The starting design was a 120-residue nanobody set against a radical SAM protein from a Euryarchaeota archaeon, whose sequence here may be just one domain. Every structure was modelled, and each gain or loss in binding was a prediction, not a measurement. Residues are numbered sequentially along each chain, without an antibody numbering scheme.

Target sequence: MKVVILDGYVDEPSNFGVPPYISPYPRYVAGAVRDAGHEWEYVTIDRVRAGHPVAGDLLVLISGPIVPGKYLRSLPISEKEIVHHASAFTGPRVFGGPLARFRYYDDSLIQPFDWVALRDLDAAVYDHLMTGEWTHRDKTMEEWDRWALLGADVVRDRTRFLPDAAD

Starting nanobody: QVQLQESGGGSVQAGGSLRLSCVASGSIDNIINMDWYRQAPGKQRELVAGINDDGFTLYGDFVKGRFTISRDNAKNTVYLQMDSLKPEDTAVYYCAAIVPEIGKKGEIYWGHGTQVTVSS

This is the structural model for those sequences.
């Protein structure tokens, strides 16, 4: 199974003394996917906007930050884009990230998803890949260590795509 | 399965203060987020403030630093301290809770509301 990880965070380079933002979600999701014996493709919303396809057997969509920030080149994934890409995807779809944990959006946002990760997104993805069921749980200490290691490749891909010194 | 009970509403003069409380009971071990919403007559319900289980807070733009949300996990209670109240803050204030449930994407539970009236 191929899991496409759509990262709703921006690929903002380090400019004007602001350090680059690196979302923690993709590393742990990628690690959980590898631990379950599956493959992943990591894609940012900026690459998708430039024409990269959102293709795989399972969609993991990570919302952008809910903390206000100044963005120079692009915005985090919008609610319209979330609905659009989830609705266009064929296969299971899970919504996660900061916006998933604050329930102040319109219910239409999550309608196209099979699951919303109200606890750890990586753990929900792992449980689904291993059992076919979706869960709300936190990862264990052992899972935290293992998935951080197994997902390290996503940090290297991030650095290659966004070549800065934050790795 | 989760019940929410608001208290602390009432009438106050403009510039005054009120503290709202919302106590959660029932199957409460898994409450992720507790929020305050308000609805004035003829208006849509709007987010006032929210606080998640990690203590991260979010406020509606109209709050402008006048309100403070806080959470006491030991008491399963969320508070809204409302200072510098204005007549336009007059509304029914609702507590809401997000609960992860087995087999569901996430349920939102609403309290019954408490009236806040600010007179000029």

All three of the nanobody's binding loops met the target. In CDR1, I32 lay against target L118 and R119, and N33 against target F102. CDR2 gathered N52, F56 and L58 around that same phenylalanine, while D53 formed salt bridges with target R101 and R119, and D54 with R101. In CDR3, I98, P100 and I108 covered a patch made of target R103, L118 and H136. The backbone of binder K104 hydrogen-bonded to target H136, and binder K105 to the backbone of target I110 and F113. From the framework, Y37 hydrogen-bonded to the backbone of target R103, and L47 rested against target Y104. Each step was compared with the current lead, initially this design.

The first step, N33→T in CDR1, came out far behind in the prediction. The asparagine had rested against target F102, but the threonine variant could not be placed on the target with confidence. Threonine branches close to the backbone and may have fitted poorly among the neighbours it had in this design, though there were no reliable new contacts to test that idea. The starting design remained the lead.

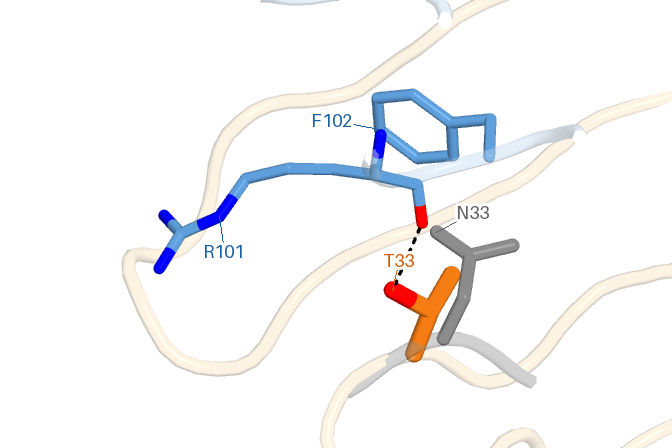
N33→T is shown near target R101 and F102, with the old side chain in gray, the new one in orange and the target's residues in blue. Each close-up shows one of several predicted models, with close polar atoms joined by dashes; the text follows the consensus of the predictions, so the two can differ.

G106→S in CDR3 also fell behind in the prediction. The glycine had only grazed target L118, and with serine the binding arrangement became uncertain. Glycine can adopt backbone angles that other residues find costly, so it may have mattered more for the loop's shape than for contact. It was kept.

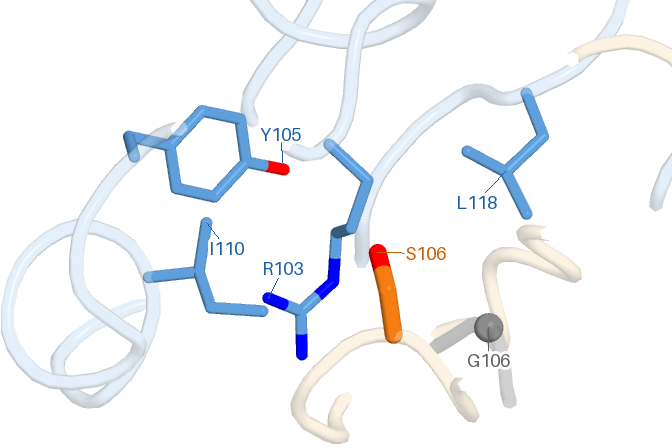
G106→S is shown laid onto the earlier design's pose, with target R103, Y105, I110 and L118.

F56→M + P100→A came out ahead in the prediction and became the current lead. In CDR2, the phenylalanine had lain against target I66, V67 and F102, and methionine kept I66 and F102. In CDR3, alanine met target L118 and H136 just as proline had. Binder L58 lost its contact with target Y104. A flexible methionine might settle more easily beside F102, or alanine might relax the loop, but the contacts did not explain the gain, and neither edit was tried alone.

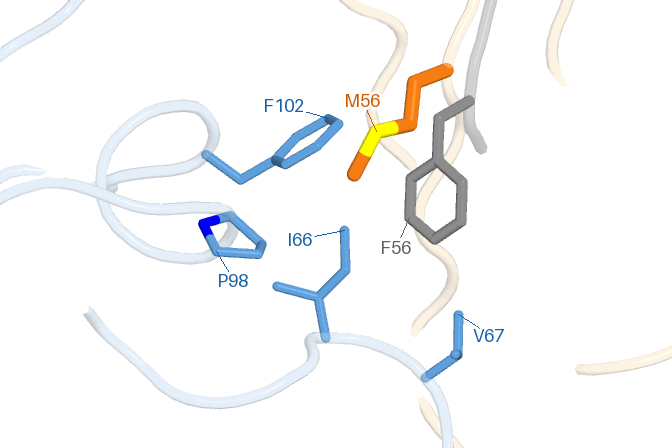
F56→M is shown with target I66, V67, P98 and F102.

With I32→L in CDR1, the design came out far behind in the prediction and was dropped. Isoleucine had nestled against target L118 and R119, whereas the leucine variant had no dependable placement. The two side chains are equally large and similarly hydrophobic but branch at different carbons, which suggests that this spot was sensitive to shape.

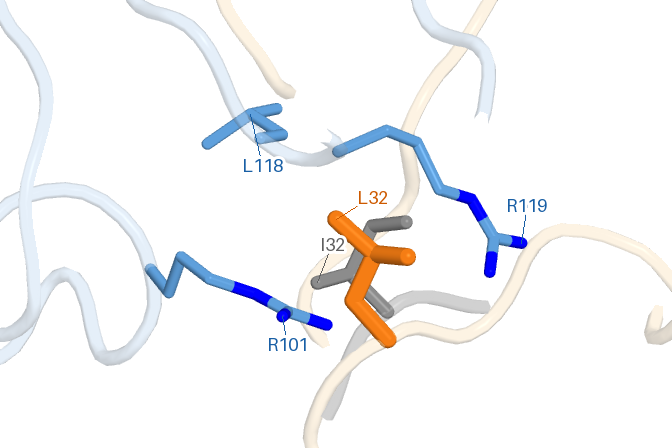
I32→L is shown with target R101, L118 and R119.

The prediction put I32→E + K105→V far behind as well, and neither edit was kept. The model could not settle on a complex. Glutamate put a charge where isoleucine had met target L118 and R119. In CDR3, the lysine had hydrogen-bonded to the backbone of target I110 and F113 while lying along D114, W115 and V116, and valine has neither its reach nor its amino group. Either change could have been responsible.

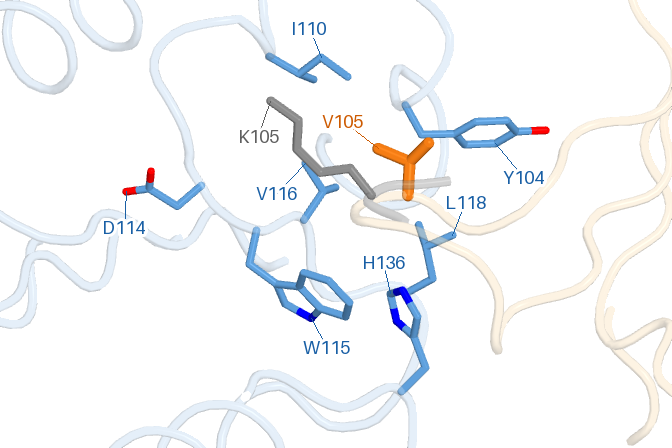
K105→V is shown among target Y104, I110, D114, W115, V116, L118 and H136.

Next, I98→L in CDR3 came out ahead in the prediction and was carried forward. Isoleucine had touched target R103 and L118, and leucine in this model touched only L118. The gain therefore did not come from reaching new partners. Moving the branch away from the backbone perhaps gave an easier hydrophobic fit. The same swap had fared badly at binder position 32, so its value depended on the surroundings.

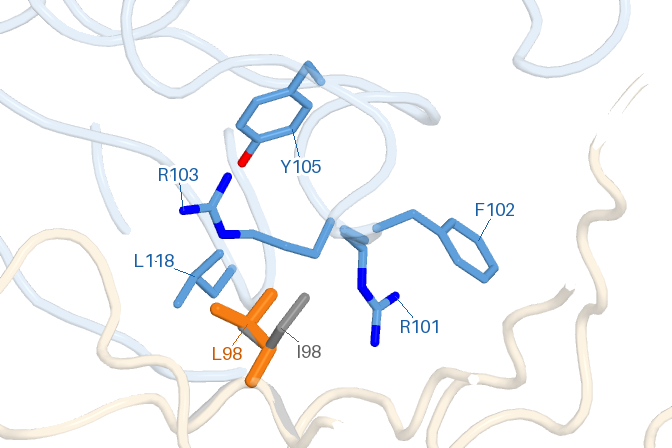
I98→L is shown with target R101, F102, R103, Y105 and L118.

I32→F + I51→E landed far behind the current lead in the prediction and was discarded. No trustworthy complex emerged. A bulky ring replaced the isoleucine beside target L118 and R119, while CDR2's I51, which had only brushed target F102, became charged. That position commonly faces a nanobody's core, where glutamate would be unwelcome. The effects could not be separated, although every replacement of I32 had now been part of a large setback.

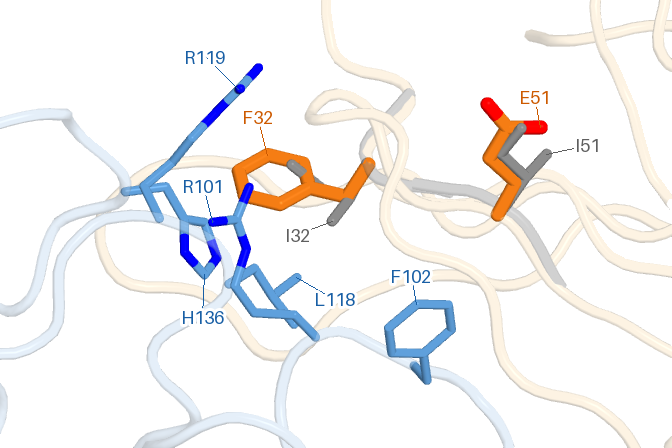
I32→F + I51→E is shown laid onto the earlier design's pose, with target R101, F102, L118, R119 and H136.

L58→M + G103→R came out behind in the prediction, leaving the lead unchanged. In the current lead, CDR2's L58 touched target I66, F102 and Y104, and methionine let go of F102. In CDR3, a glycine that had skimmed target W115 became an arginine that formed a salt bridge with target E133. Binder L98 also regained target R103. The lost F102 contact or the lost glycine flexibility may have outweighed these additions, since an exposed salt bridge often contributes little.

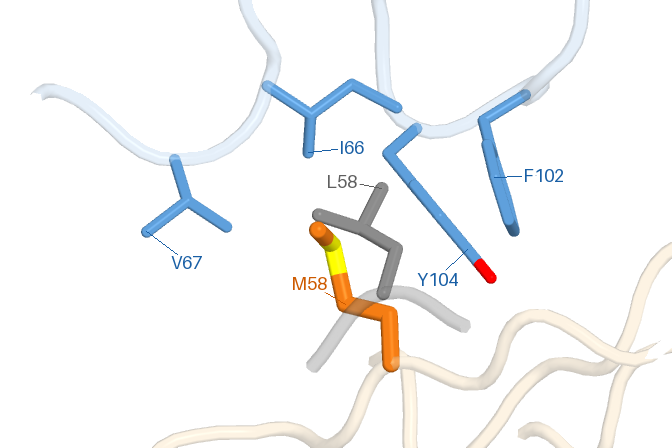
L58→M is shown with target I66, V67, F102 and Y104.

E101→N in CDR3 came out about level in the prediction. Both side chains made only glancing contact with target H136, and although binder L98 picked up target R101, no clear benefit followed. The charge at this peripheral position seemed to matter little, and the lead kept its glutamate.

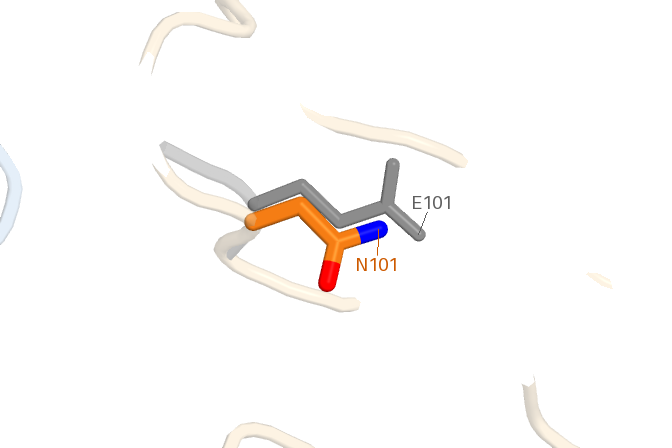
E101→N is shown with no target residue close enough to be drawn.

The CDR2 pair D53→T + L58→Y came out far behind in the prediction and was set aside. The variant's position on the target was unresolved. Threonine could not supply the charge with which D53 had paired with target R101 and R119, and tyrosine may have crowded the space that L58 filled between target I66, F102 and Y104. Neither explanation was tested separately.

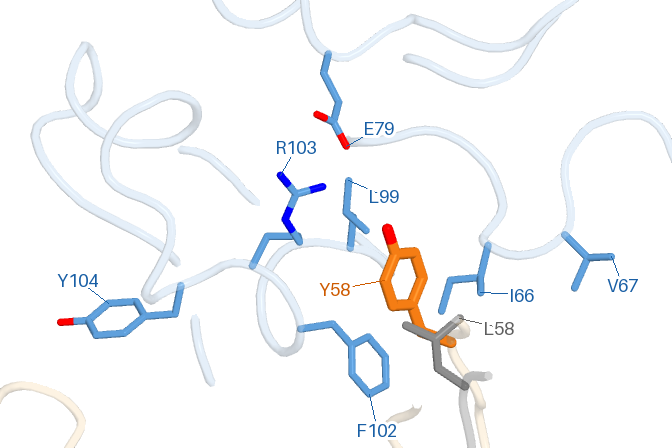
L58→Y is shown with target I66, V67, E79, L99, F102, R103 and Y104.

N33→T was then tried again, and this time it came out ahead in the prediction, giving a new lead. Threonine lay against target F102 as asparagine had, and its methyl group may have suited the aromatic ring. That alone could not explain the reversal from the first step. The binder had since acquired M56, L98 and A100, which may have changed the room available, although the earlier model's uncertainty also limits the comparison. An edit's result on one background need not carry over to another.

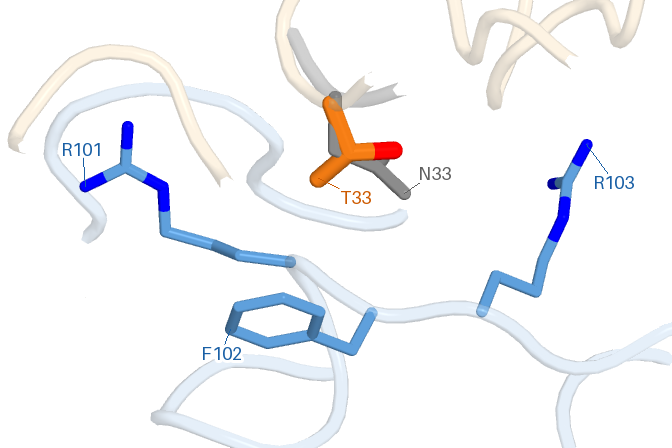
N33→T is shown with target R101, F102 and R103.

For I51→L in CDR2, the prediction was essentially a tie, and the isoleucine stayed. Each side chain barely reached target F102. This tolerance was consistent with a position that mainly supports the binder's own fold and accepts a similar hydrophobic residue.

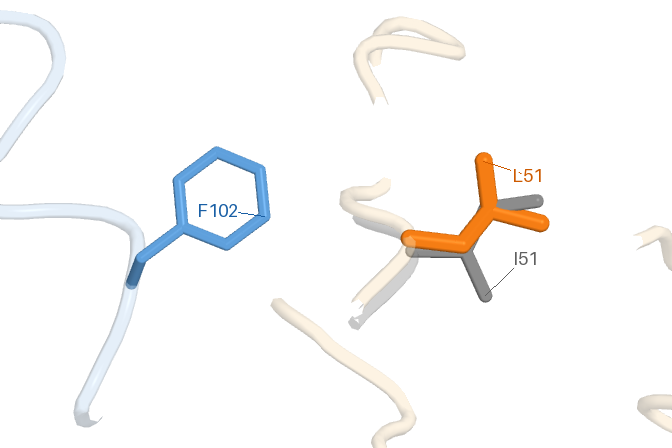
I51→L is shown with target F102.

D29→S + L98→K finished far behind in the prediction and was not kept. In CDR1, D29 had made a backbone hydrogen bond to target R119, while serine held no consistent contact. L98 had lain against target R103 and L118. Lysine stayed against R103, hydrogen-bonded to its backbone and reached target Y105, but gave up L118. Trading hydrophobic contact for a positive charge beside an arginine was plausibly costly, though the CDR1 edit may have contributed.

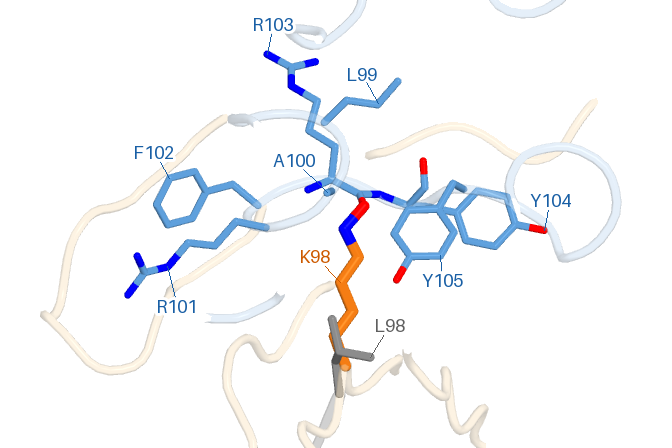
L98→K is shown with target L99, A100, R101, F102, R103, Y104 and Y105.

D54→P in CDR2 came out behind in the prediction, so the aspartate was retained. Its salt bridge with target R101 gave way to a faint touch, and neighbouring D53 lost its own bridge to that arginine. Proline removes the charge and restricts the backbone, and it probably left R101 without an acidic partner.

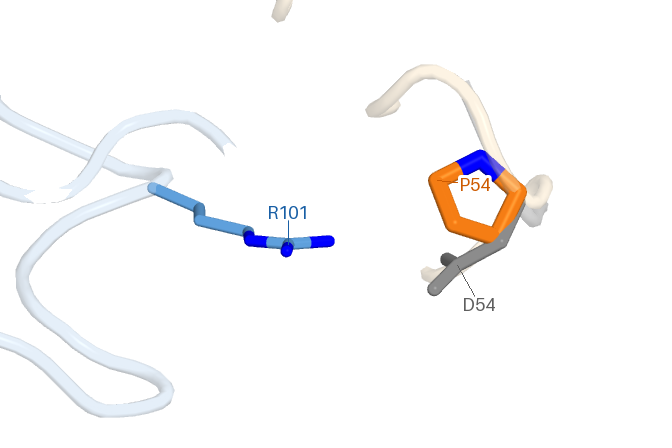
D54→P is shown with target R101.

N52→S + E107→T moved ahead in the prediction and became the current lead. In CDR2, serine kept asparagine's contact with target F102, while CDR3 position 107 had no lasting target contact before or after. Binder M56 gained target P98, and binder L98 gained target R101. D53 lost its bridge to R101, though D54 still paired with that arginine. The smaller serine may have let the loops settle closer, but the gain belonged to the two edits together.

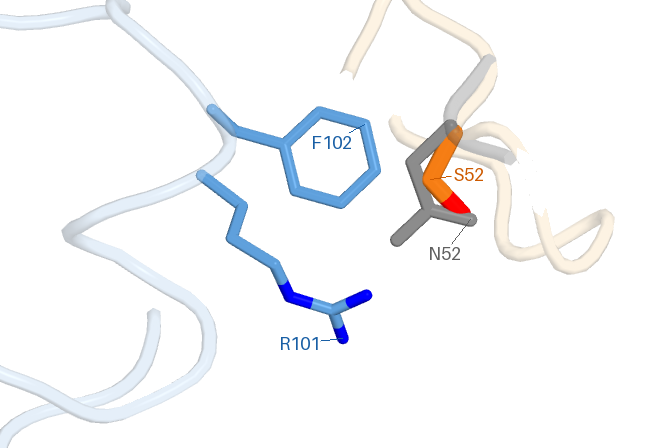
N52→S is shown with target R101 and F102.

S52→T + L98→F came out far behind in the prediction, and the lead stood. Threonine kept target F102 and added R101, while phenylalanine met target R101, R103 and L118 just as leucine had. Elsewhere, binder N30 lost its hydrogen bond to target R119. Both replacements were larger and may have nudged CDR1 out of position. Touching the same residues did not guarantee an equally good fit.

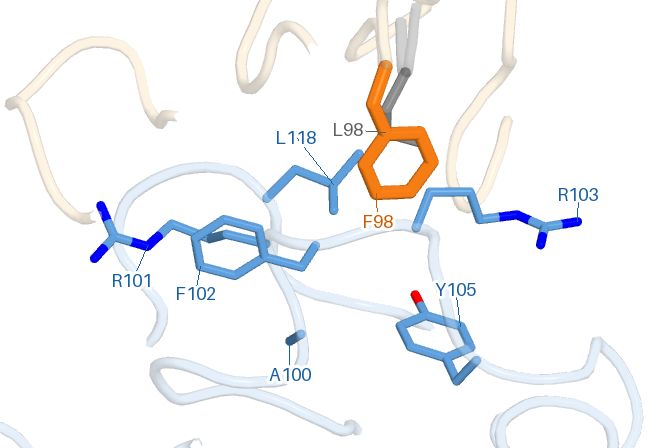
L98→F is shown with target A100, R101, F102, R103, Y105 and L118.

The best design overall carried N33→T + N52→S + F56→M + I98→L + P100→A + E107→T. It came out far ahead of the start in the prediction, with a confidently modelled interface.

Final nanobody: QVQLQESGGGSVQAGGSLRLSCVASGSIDNIITMDWYRQAPGKQRELVAGISDDGMTLYGDFVKGRFTISRDNAKNTVYLQMDSLKPEDTAVYYCAALVAEIGKKGTIYWGHGTQVTVSS

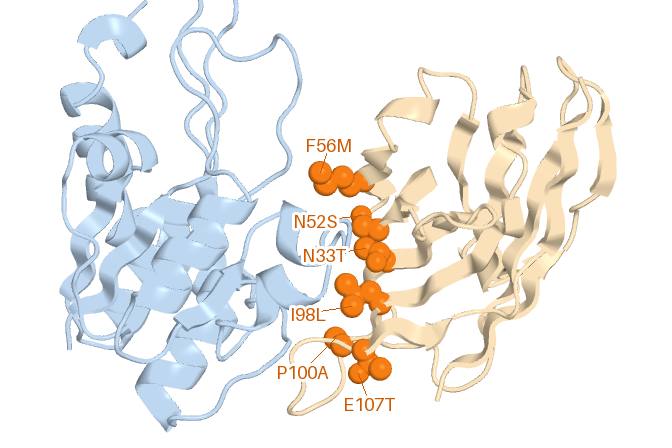
The whole final complex is shown with the target in pale blue, the binder in pale orange and the side chains that differ from the start as orange spheres.

For this target, the predictions favored a close fit around R101, F102, R103 and L118. Target F102 was best served by small polar side chains at binder positions 33 and 52 and nonaromatic hydrophobic ones at 56 and 58, although T33 helped only on the later background and S52 and M56 each arrived with another edit. Target L118 suited isoleucine at binder position 32 and leucine at 98, with alanine at 100 beside them. The target's arginines were matched by acidic residues, binder D54 with R101 and D53 with R119, which also took a hydrogen bond from binder N30. The binder's Y37, K104 and K105 maintained hydrogen bonds involving backbone atoms, while L47 and I108 supplied nonpolar contact, though none of these was tested alone.

The predictions argued against replacing binder I32 or G106, or putting proline at 54. With less certainty, because the edits came in pairs, they also disfavored aromatic rings at binder positions 58 and 98, a charge at 51 or 98, and the loss of D53 or K105. Side chains that suited the available space generally fared better than those that simply added bulk or a new contact.